# Shaping a nanobody against dCTP deaminase

How does a binder grip a surface where greasy side chains, exposed backbone and charges of both signs lie side by side? This site on a eukaryotic dCTP deaminase poses that problem: burying hydrocarbon is generally favorable, but polar groups stripped of water need new partners.

Target sequence: MSVLSRDEILKSLASGEIKITPGYEEKSIGAASIDLTLSNEFRVFKKRDNNDTIIVSESINYQDFSDFSLLKEGERFILEPGHMCLGITEETIELSPKLCGLLEGRSRFARMGLFVHISAGFMNPGIKNRQVLEIFNASSNRLELVPGTKICQFVFMELKGTAVYHGRFENNKL

Starting nanobody: EVQLVESGGGVVQPGGSLRLSCVASRITVSRKDMAWYRQTPGNQRDWLATIFKSGLLVYADSVKGRFTVSRDNAKNTVYLQMNSLRPEDTALYYCRDNNDGYWGQGTLVTVSS

Backbone model:
Amino acid sequence: MSVLSRDEILKSLASGEIKITPGYEEKSIGAASIDLTLSNEFRVFKKRDNNDTIIVSESINYQDFSDFSLLKEGERFILEPGHMCLGITEETIELSPKLCGLLEGRSRFARMGLFVHISAGFMNPGIKNRQVLEIFNASSNRLELVPGTKICQFVFMELKGTAVYHGRFENNKL
Amino acid sequence: EVQLVESGGGVVQPGGSLRLSCVASRITVSRKDMAWYRQTPGNQRDWLATIFKSGLLVYADSVKGRFTVSRDNAKNTVYLQMNSLRPEDTALYYCRDNNDGYWGQGTLVTVSS
């Protein structure tokens, strides 16, 4: 099992083992990852008006805890200190059955207290979806999230063998 | 409807050269990642080379140094220059629009003495 270097990512894009829609910039391909773009689609977590306790179970619909927000051109998302939102990438990533991936934040943003995709970072072989981002402001400052920012990175790994994921979230949505 | 038409295949001696052409219609090759593949009977199609819309060239290890992909935007055509041909290069060669998934019909290359 190995992580794909830049040359191997390029070969996989060139061969079609990795497909990225609608496209990617070559400068976004680093030494062993590709940077992905924050879209204008967000979910804002609801502030609770009472002291209700939420029971965590497998039947929970995560969308019940947040509201969808579509930013207009030029708008920015304000993320308050200690708050979380969901975002989603512009890019759809399609992986062959031979590849899986990890969705990671970028150290540039993490070191200013912006944590991007802090859980559930593993991406199954055979996916074809946009990447939902869990974004947390761990700083003491209000942060403006700008659609179009290269907000996260995707690491590709060779799977020993092949597999295709057909689970509940194979077609990610906000 | 998109069409990709390969030509330039034929019979050549080992060590020889051929240039394949892929003429596209209803897509613009300069706006696409265009690729060459080949196939031998009973096997999957093997990727050989891609010219990205940016002009970046990427080759499979098996053909690097011997094959060159290029394009002519005015003729809406992609080329595969094949040098130092070997008997194992005998195959049906395909052009592909890797963004949209369109394939050509293929052109046969036979390398034999």
């Amino acid at each position: 099992m190995s992580v794909l270097s830049r040359d191997e990512i390029l070969k996989s894009l060139a061969s079609g083992e990795i497909k990225i829609t609608p496209g990617y910039e070559e400068k976004s391909i680093g030494a062993a990852s590709i940077d992905l773009t924050l879209s204008n689609e967000f979910r804002v977590f609801k502030k609770r008006d009472n002291n209700d306790t939420i029971i965590v179970s497998e039947s929970i619909n995560y969308q019940d805890f947040s509201d969808f927000s579509l930013l207009k051109e030029g708008e920015r998302f304000i993320l308050e200190p200690g708050h979380m939102c969901l975002g989603i990438t512009e890019e759809t990533i399609e992986l062959s059955p031979k590849l899986c991936g990890l969705l990671e934040g970028r150290s540039r943003f993490a070191r200013m207290g912006l944590f991007v995709h802090i859980s559930a970072g593993f991406m199954n072989p055979g996916i074809k979806n946009r990447q939902v981002l869990e974004i947390f402001n761990a700083s003491s400052n209000r942060l403006e999230l700008v659609p179009g920012t290269k907000i996260c990175q995707f690491v590709f790994m060779e799977l020993k063998g092949t597999a295709v994921y057909h689970g509940r979230f194979e077609n990610n949505k906000l | 409807e998109v069409q990709l038409v390969e030509s330039g295949g034929g019979v050549v001696q080992p060590g020889g050269s051929l240039r394949l052409s892929c003429v596209a219609s209803r897509i613009t090759v300069s706006r696409k990642d265009m690729a060459w593949y080949r196939q031998t009977p009973g096997n999957q199609r093997d990727w050989l080379a891609t010219i990205f819309k940016s002009g970046l060239l990427v080759y499979a290890d098996s053909v690097k140094g011997r094959f060159t992909v290029s394009r002519d935007n005015a003729k809406n055509t992609v080329y595969l220059q094949m040098n130092s041909l070997r008997p194992e290069d005998t195959a049906l060669y395909y052009c592909r629009d890797n963004n949209d998934g369109y394939w050509g019909q293929g052109t046969l290359v036979t390398v034999s003495s």

All structures and binding effects here are computed predictions, not measurements. Numbering runs sequentially along each chain rather than following an antibody scheme.

Initially, binder Trp47, Thr50 and Asn98 hydrogen-bond to the backbone of target Ala14, and binder Asp61 forms a salt bridge with target Lys11. Each variant is made from, and compared with, the best design so far, called the reference.

## p.Asn99Thr/p.Asp100Arg

Does predicted binding get worse or better with p.Asn99Thr/p.Asp100Arg? Worse, most likely. Neither original residue, both in the binder's CDR3 loop, touches the target steadily, so contacts do not explain why the variant lacks a reliable placement. The starting design remains the reference.

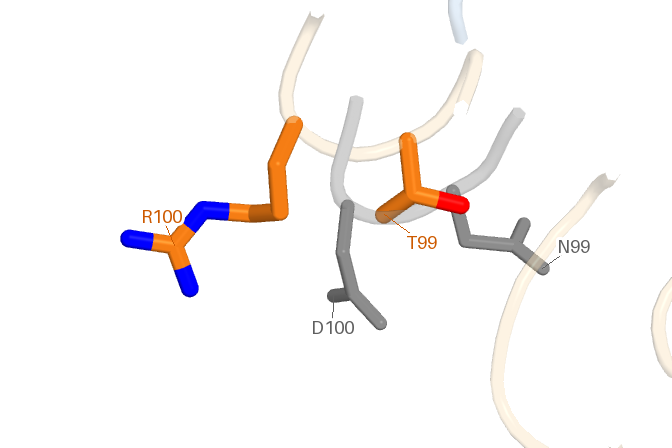
The p.Asn99Thr/p.Asp100Arg mutations, with old side chains gray and new ones orange; target residues, blue in other close-ups, are too distant to appear. Only one of the repeated predictions is pictured each time, with dashes for its possible hydrogen bonds; only those that persist from model to model count as bonds in the text.

## p.Thr50Glu/p.Leu56Thr

Does p.Thr50Glu/p.Leu56Thr reduce affinity? Yes, predicted affinity falls sharply. In CDR2, Thr50 hydrogen-bonds to target Ala14 and Leu56 rests against target Glu26. The variant finds no convincing fit, perhaps because glutamate brings a longer, charged group into a close backbone contact.

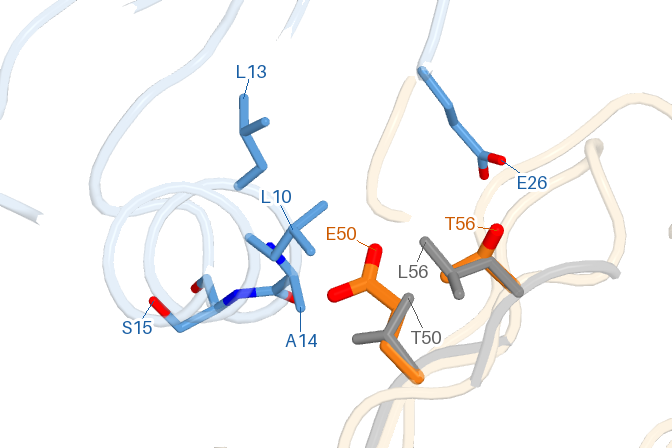
The p.Thr50Glu/p.Leu56Thr variant overlaid on the reference pose, with target Leu10, Leu13, Ala14, Ser15 and Glu26.

## p.Ala35Ile/p.Leu56Tyr

Which way does binding move with p.Ala35Ile/p.Leu56Tyr? Steeply downward, in the prediction. Ala35 in CDR1 has no steady target contact, while Leu56 meets target Glu26. Both replacements add bulk, which may disturb the binder or its interface, but their contacts cannot be assigned reliably.

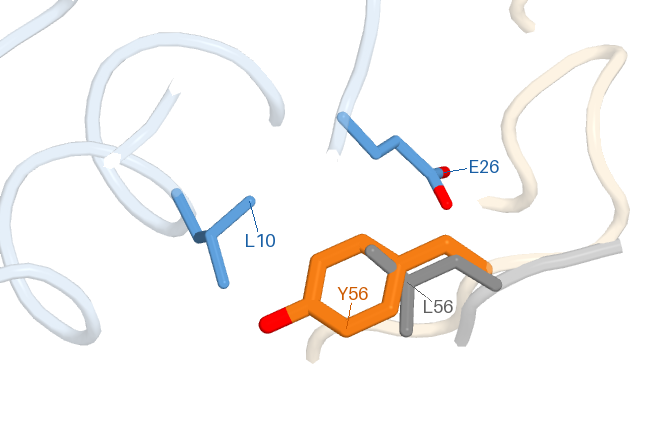
The p.Leu56Tyr mutation overlaid on the reference pose, beside target Leu10 and Glu26.

## p.Val58Thr/p.Tyr59Arg

What happens if you introduce p.Val58Thr/p.Tyr59Arg? Predicted binding decreases greatly. In CDR2, Val58 lies against target Lys11 and Ala14, and Tyr59 grazes that lysine. The variant's placement is uncertain; threonine may make a greasy contact too polar, or arginine may repel the lysine.

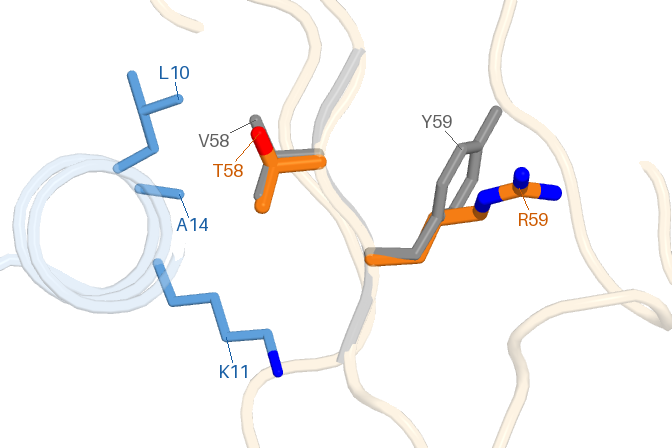
The p.Val58Thr/p.Tyr59Arg mutations with target Leu10, Lys11 and Ala14.

## p.Ser30Arg/p.Asn98Gln

Is binding expected to be worse or better with p.Ser30Arg/p.Asn98Gln? Better, most likely. CDR1 position 30 makes no steady contact before or after, and Gln98 in CDR3 keeps asparagine's hydrogen bond to the backbone of target Ala14. These contacts leave the gain unexplained. Both mutations enter the reference.

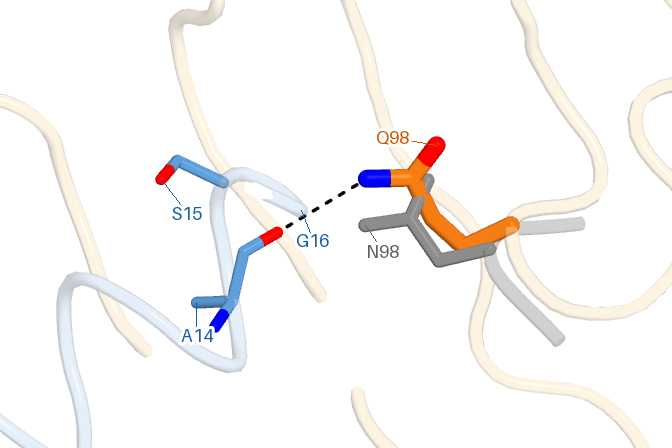
The p.Asn98Gln mutation with target Ala14, Ser15 and Gly16.

## p.Phe52Gly/p.Asn99Ile

Does p.Phe52Gly/p.Asn99Ile lower affinity? Yes, computed affinity drops heavily. Phe52 in CDR2 covers target Leu13 and Ala14, whereas binder Asn99 has no steady partner. Glycine removes that hydrophobic cover and loosens the loop, possibly explaining why no dependable arrangement emerges.

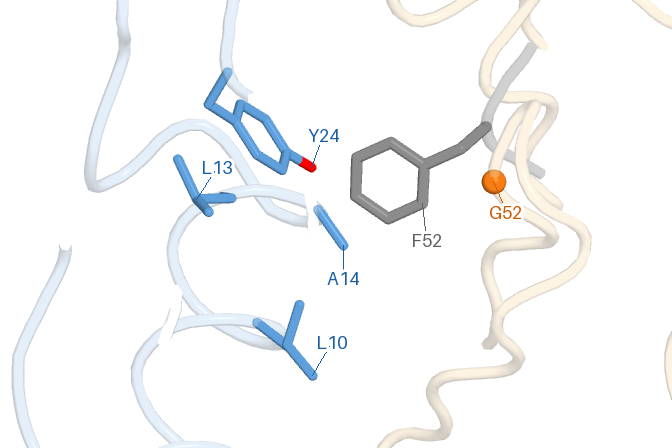
The p.Phe52Gly mutation with target Leu10, Leu13, Ala14 and Tyr24.

## p.Phe52Ile/p.Ser54Asn

In which direction does p.Phe52Ile/p.Ser54Asn take predicted binding? Far downward. The reference sets Phe52 against the target helix and hydrogen-bonds Ser54 to target Glu26; the variant has no trustworthy fit. Isoleucine is greasy but branches near the backbone, so shape may matter, as may replacing the serine hydroxyl.

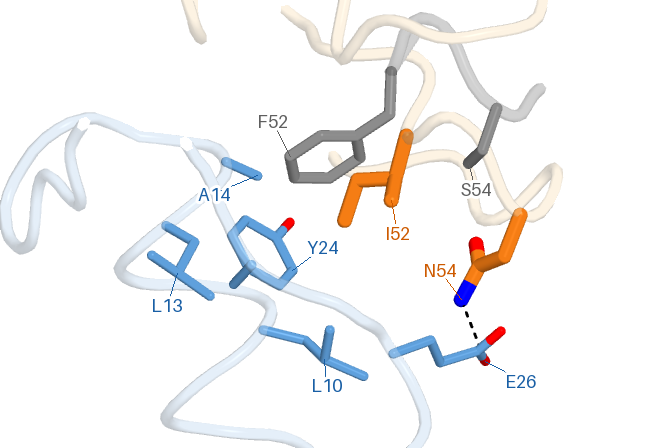
The p.Phe52Ile/p.Ser54Asn mutations with target Leu10, Leu13, Ala14, Tyr24 and Glu26.

## p.Phe52Asp/p.Tyr59Phe

What becomes of binding with p.Phe52Asp/p.Tyr59Phe? It is predicted to weaken greatly. Binder Tyr59 only brushes target Lys11, so suspicion falls on putting a charge where Phe52 meets target Leu13 and Ala14. The new contacts are too uncertain to confirm this.

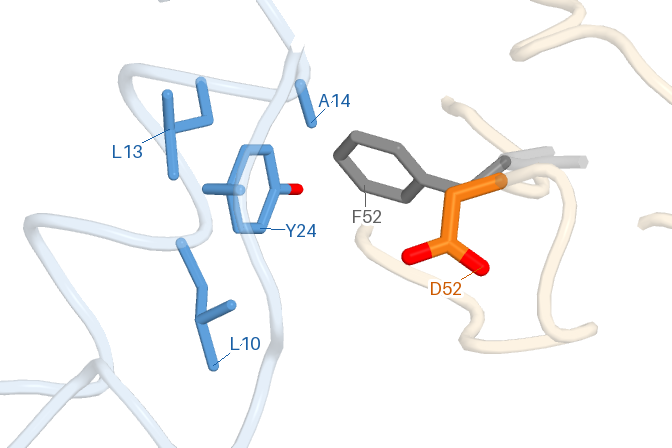
The p.Phe52Asp mutation with target Leu10, Leu13, Ala14 and Tyr24.

## p.Leu56Thr/p.Tyr59Trp

Is modelled binding worse or better with p.Leu56Thr/p.Tyr59Trp? Much worse, most likely. Binder Leu56 now just skims target Leu10 and Glu26, as Tyr59 does target Lys11. Such light contacts do little to explain why the variant cannot be placed securely.

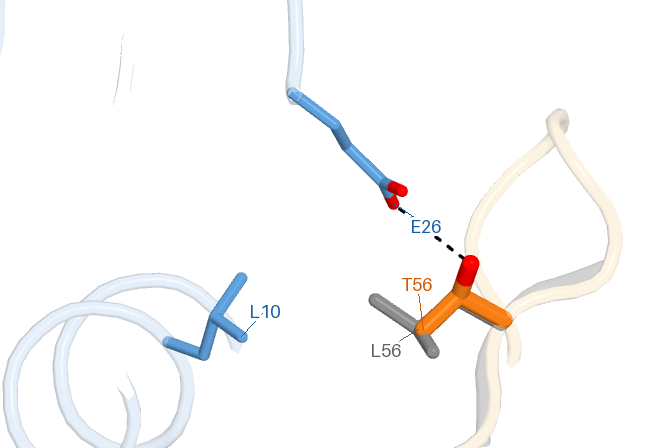
The p.Leu56Thr mutation with target Leu10 and Glu26.

## p.Leu56Phe/p.Tyr59Val

Does p.Leu56Phe/p.Tyr59Val cost affinity? Yes, the predicted loss is large. The same lightly engaged binder positions change size the opposite way, 56 growing and 59 shrinking, again without a clear fit. The original residues may help maintain CDR2's shape.

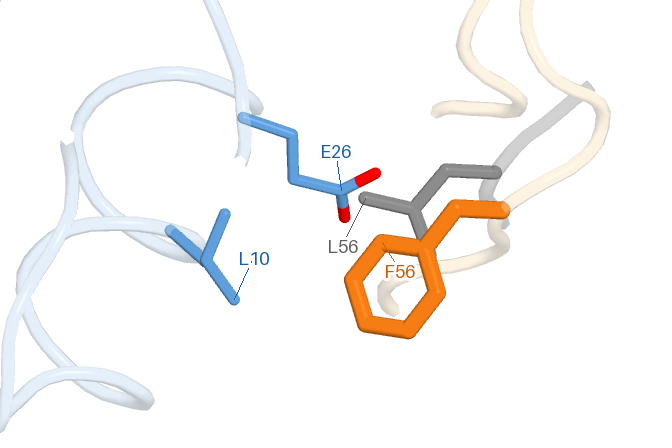
The p.Leu56Phe mutation with target Leu10 and Glu26.

## p.Phe52Tyr/p.Asn99Gly

Where does computed binding go with p.Phe52Tyr/p.Asn99Gly? Sharply downward. Tyrosine adds a hydroxyl to the ring facing target Leu13 and Ala14, and glycine replaces a residue with no steady contact. Either added polarity or a floppier CDR3 could underlie the variant's uncertain placement.

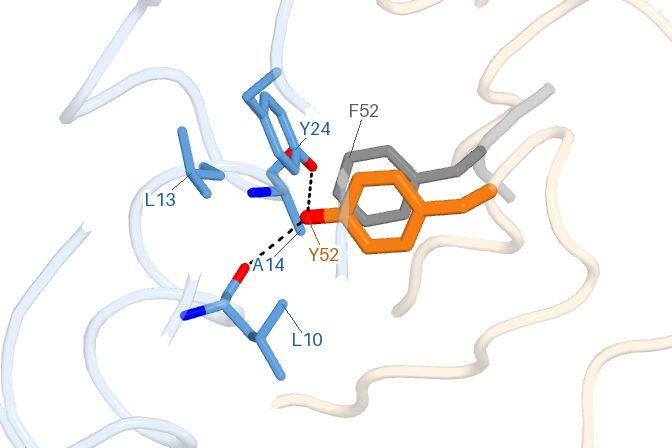
The p.Phe52Tyr mutation with target Leu10, Leu13, Ala14 and Tyr24.

## p.Phe52Met/p.Asp100Arg

What if you introduce p.Phe52Met/p.Asp100Arg? Predicted binding increases. Met52 settles against target Leu10 and Ala14, where phenylalanine meets Leu13 and Ala14, and Arg100 gains a contact with target Pro22. Methionine's flexible, nonpolar chain may follow the helix surface more easily.

The binder also shifts. Its Asp33 and Lys53 gain hydrogen bonds to target Tyr24, while its Tyr37 loses one to target Ser15, and its Val58 and Asp61 release target Lys11. Neither mutation earns sole credit, and both enter the reference.

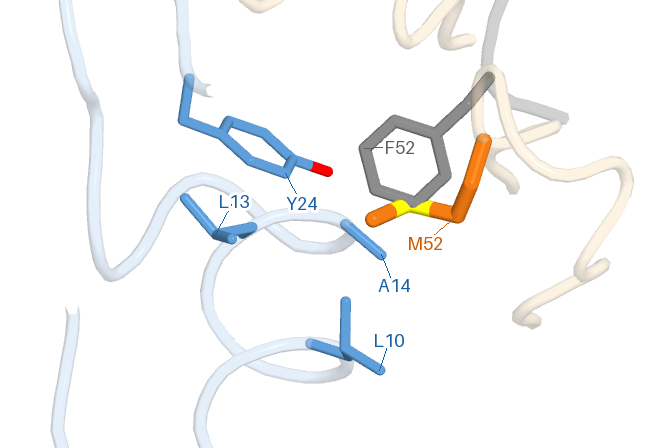
The p.Phe52Met mutation with target Leu10, Leu13, Ala14 and Tyr24.

## p.Leu56Arg/p.Arg96Gln

Does p.Leu56Arg/p.Arg96Gln make predicted binding worse or better? Much worse, most likely. Arg56 keeps leucine's contact with target Leu10 but brings positive charge near target Arg6. In CDR3, Gln96 removes a similar conflict with target Lys19 without gaining a partner. The binder shifts, and its Asn99 leaves target Gly23. The new repulsion may outweigh the relief.

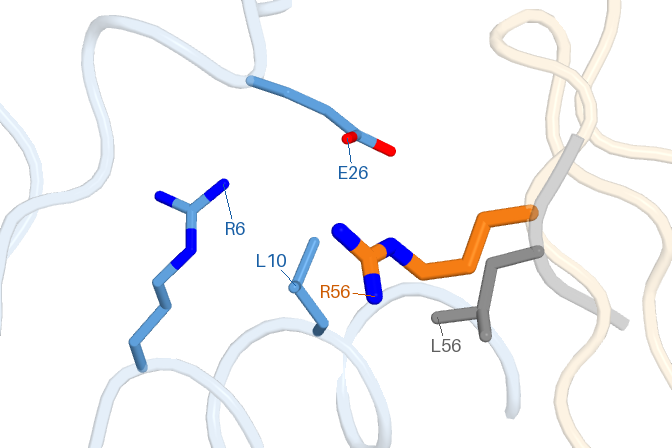
The p.Leu56Arg mutation with target Arg6, Leu10 and Glu26.

## p.Lys32Gln/p.Arg96Glu

Does p.Lys32Gln/p.Arg96Glu reduce affinity? No, predicted affinity increases. Glu96 turns the like-charge encounter with target Lys19 into a salt bridge, while Gln32 in CDR1 gives up a faint contact with target Pro22.

Binder Ser54 adds a hydrogen bond from its backbone to target Glu26, Gln98 adds one to the backbone of target Leu13, and Arg100 leaves target Pro22. Charge reversal is a plausible cause, though it is not tested alone. Both mutations enter the reference.

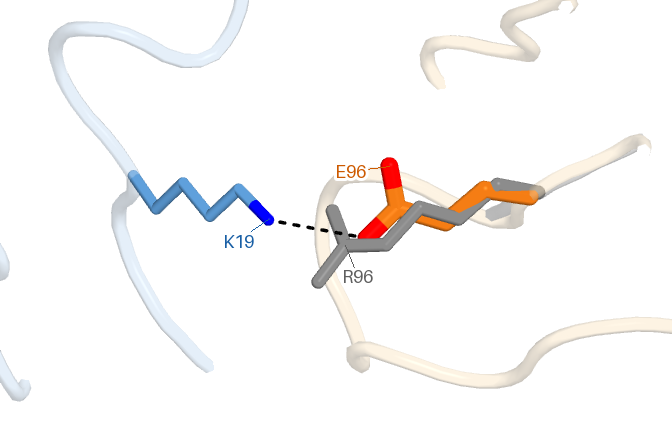
The p.Arg96Glu mutation with target Lys19.

## p.Met52Phe/p.Ser54Arg

Which way does p.Met52Phe/p.Ser54Arg move binding? Strongly downward, as modelled. Binder Met52 now nestles against target Leu10, Leu13 and Ala14, and Ser54 hydrogen-bonds to target Glu26. The variant lacks a reliable fit. Phenylalanine serves in earlier references, so it may suit the shifted interface poorly, or bulky arginine may disrupt serine's close bonding despite its complementary charge.

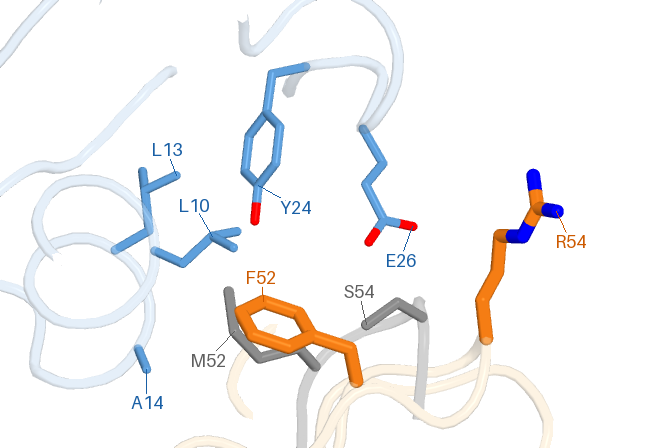
The p.Met52Phe/p.Ser54Arg mutations with target Leu10, Leu13, Ala14, Tyr24 and Glu26.

## What the target asks of a binder

The best design carries p.Ser30Arg/p.Lys32Gln/p.Phe52Met/p.Arg96Glu/p.Asn98Gln/p.Asp100Arg. It is predicted to bind far better than the start, through a confidently modelled interface.

Final sequence: EVQLVESGGGVVQPGGSLRLSCVASRITVRRQDMAWYRQTPGNQRDWLATIMKSGLLVYADSVKGRFTVSRDNAKNTVYLQMNSLRPEDTALYYCEDQNRGYWGQGTLVTVSS

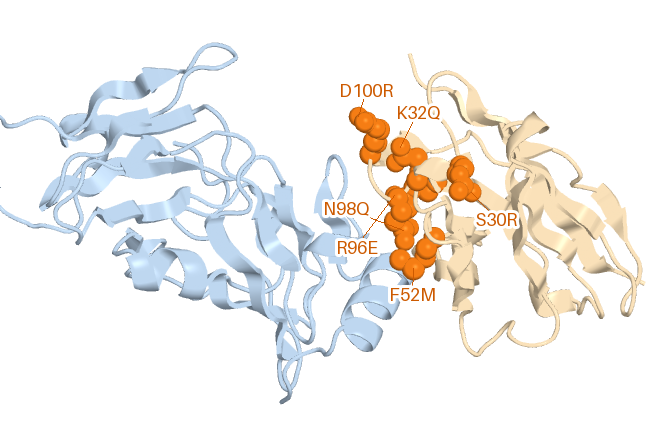
The final complex, with the target pale blue, the binder pale orange and side chains that differ from the start as orange spheres.

The predictions favor nonpolar cover over target Leu10, Leu13 and Ala14, supplied by flexible binder Met52 with help at Ala14 from Trp47 and Val58. Binder Trp47, Thr50 and Gln98 provide hydrogen-bond partners for that helix's backbone.

Around this core, they favor an acid at binder position 96 facing target Lys19, a small hydroxyl side chain at 54 for target Glu26, and polar Asp33 and Lys53 against target Tyr24. Binder Asn99 adds contacts with target Thr21 and Gly23.

They disfavor positive charge near target Arg6 or Lys19, glycine, isoleucine or polar residues at binder position 52, and the replacements tried for binder Thr50, Ser54, Leu56, Val58, Tyr59 and Asn99. Because every variant pairs mutations, each single-position preference remains an inference.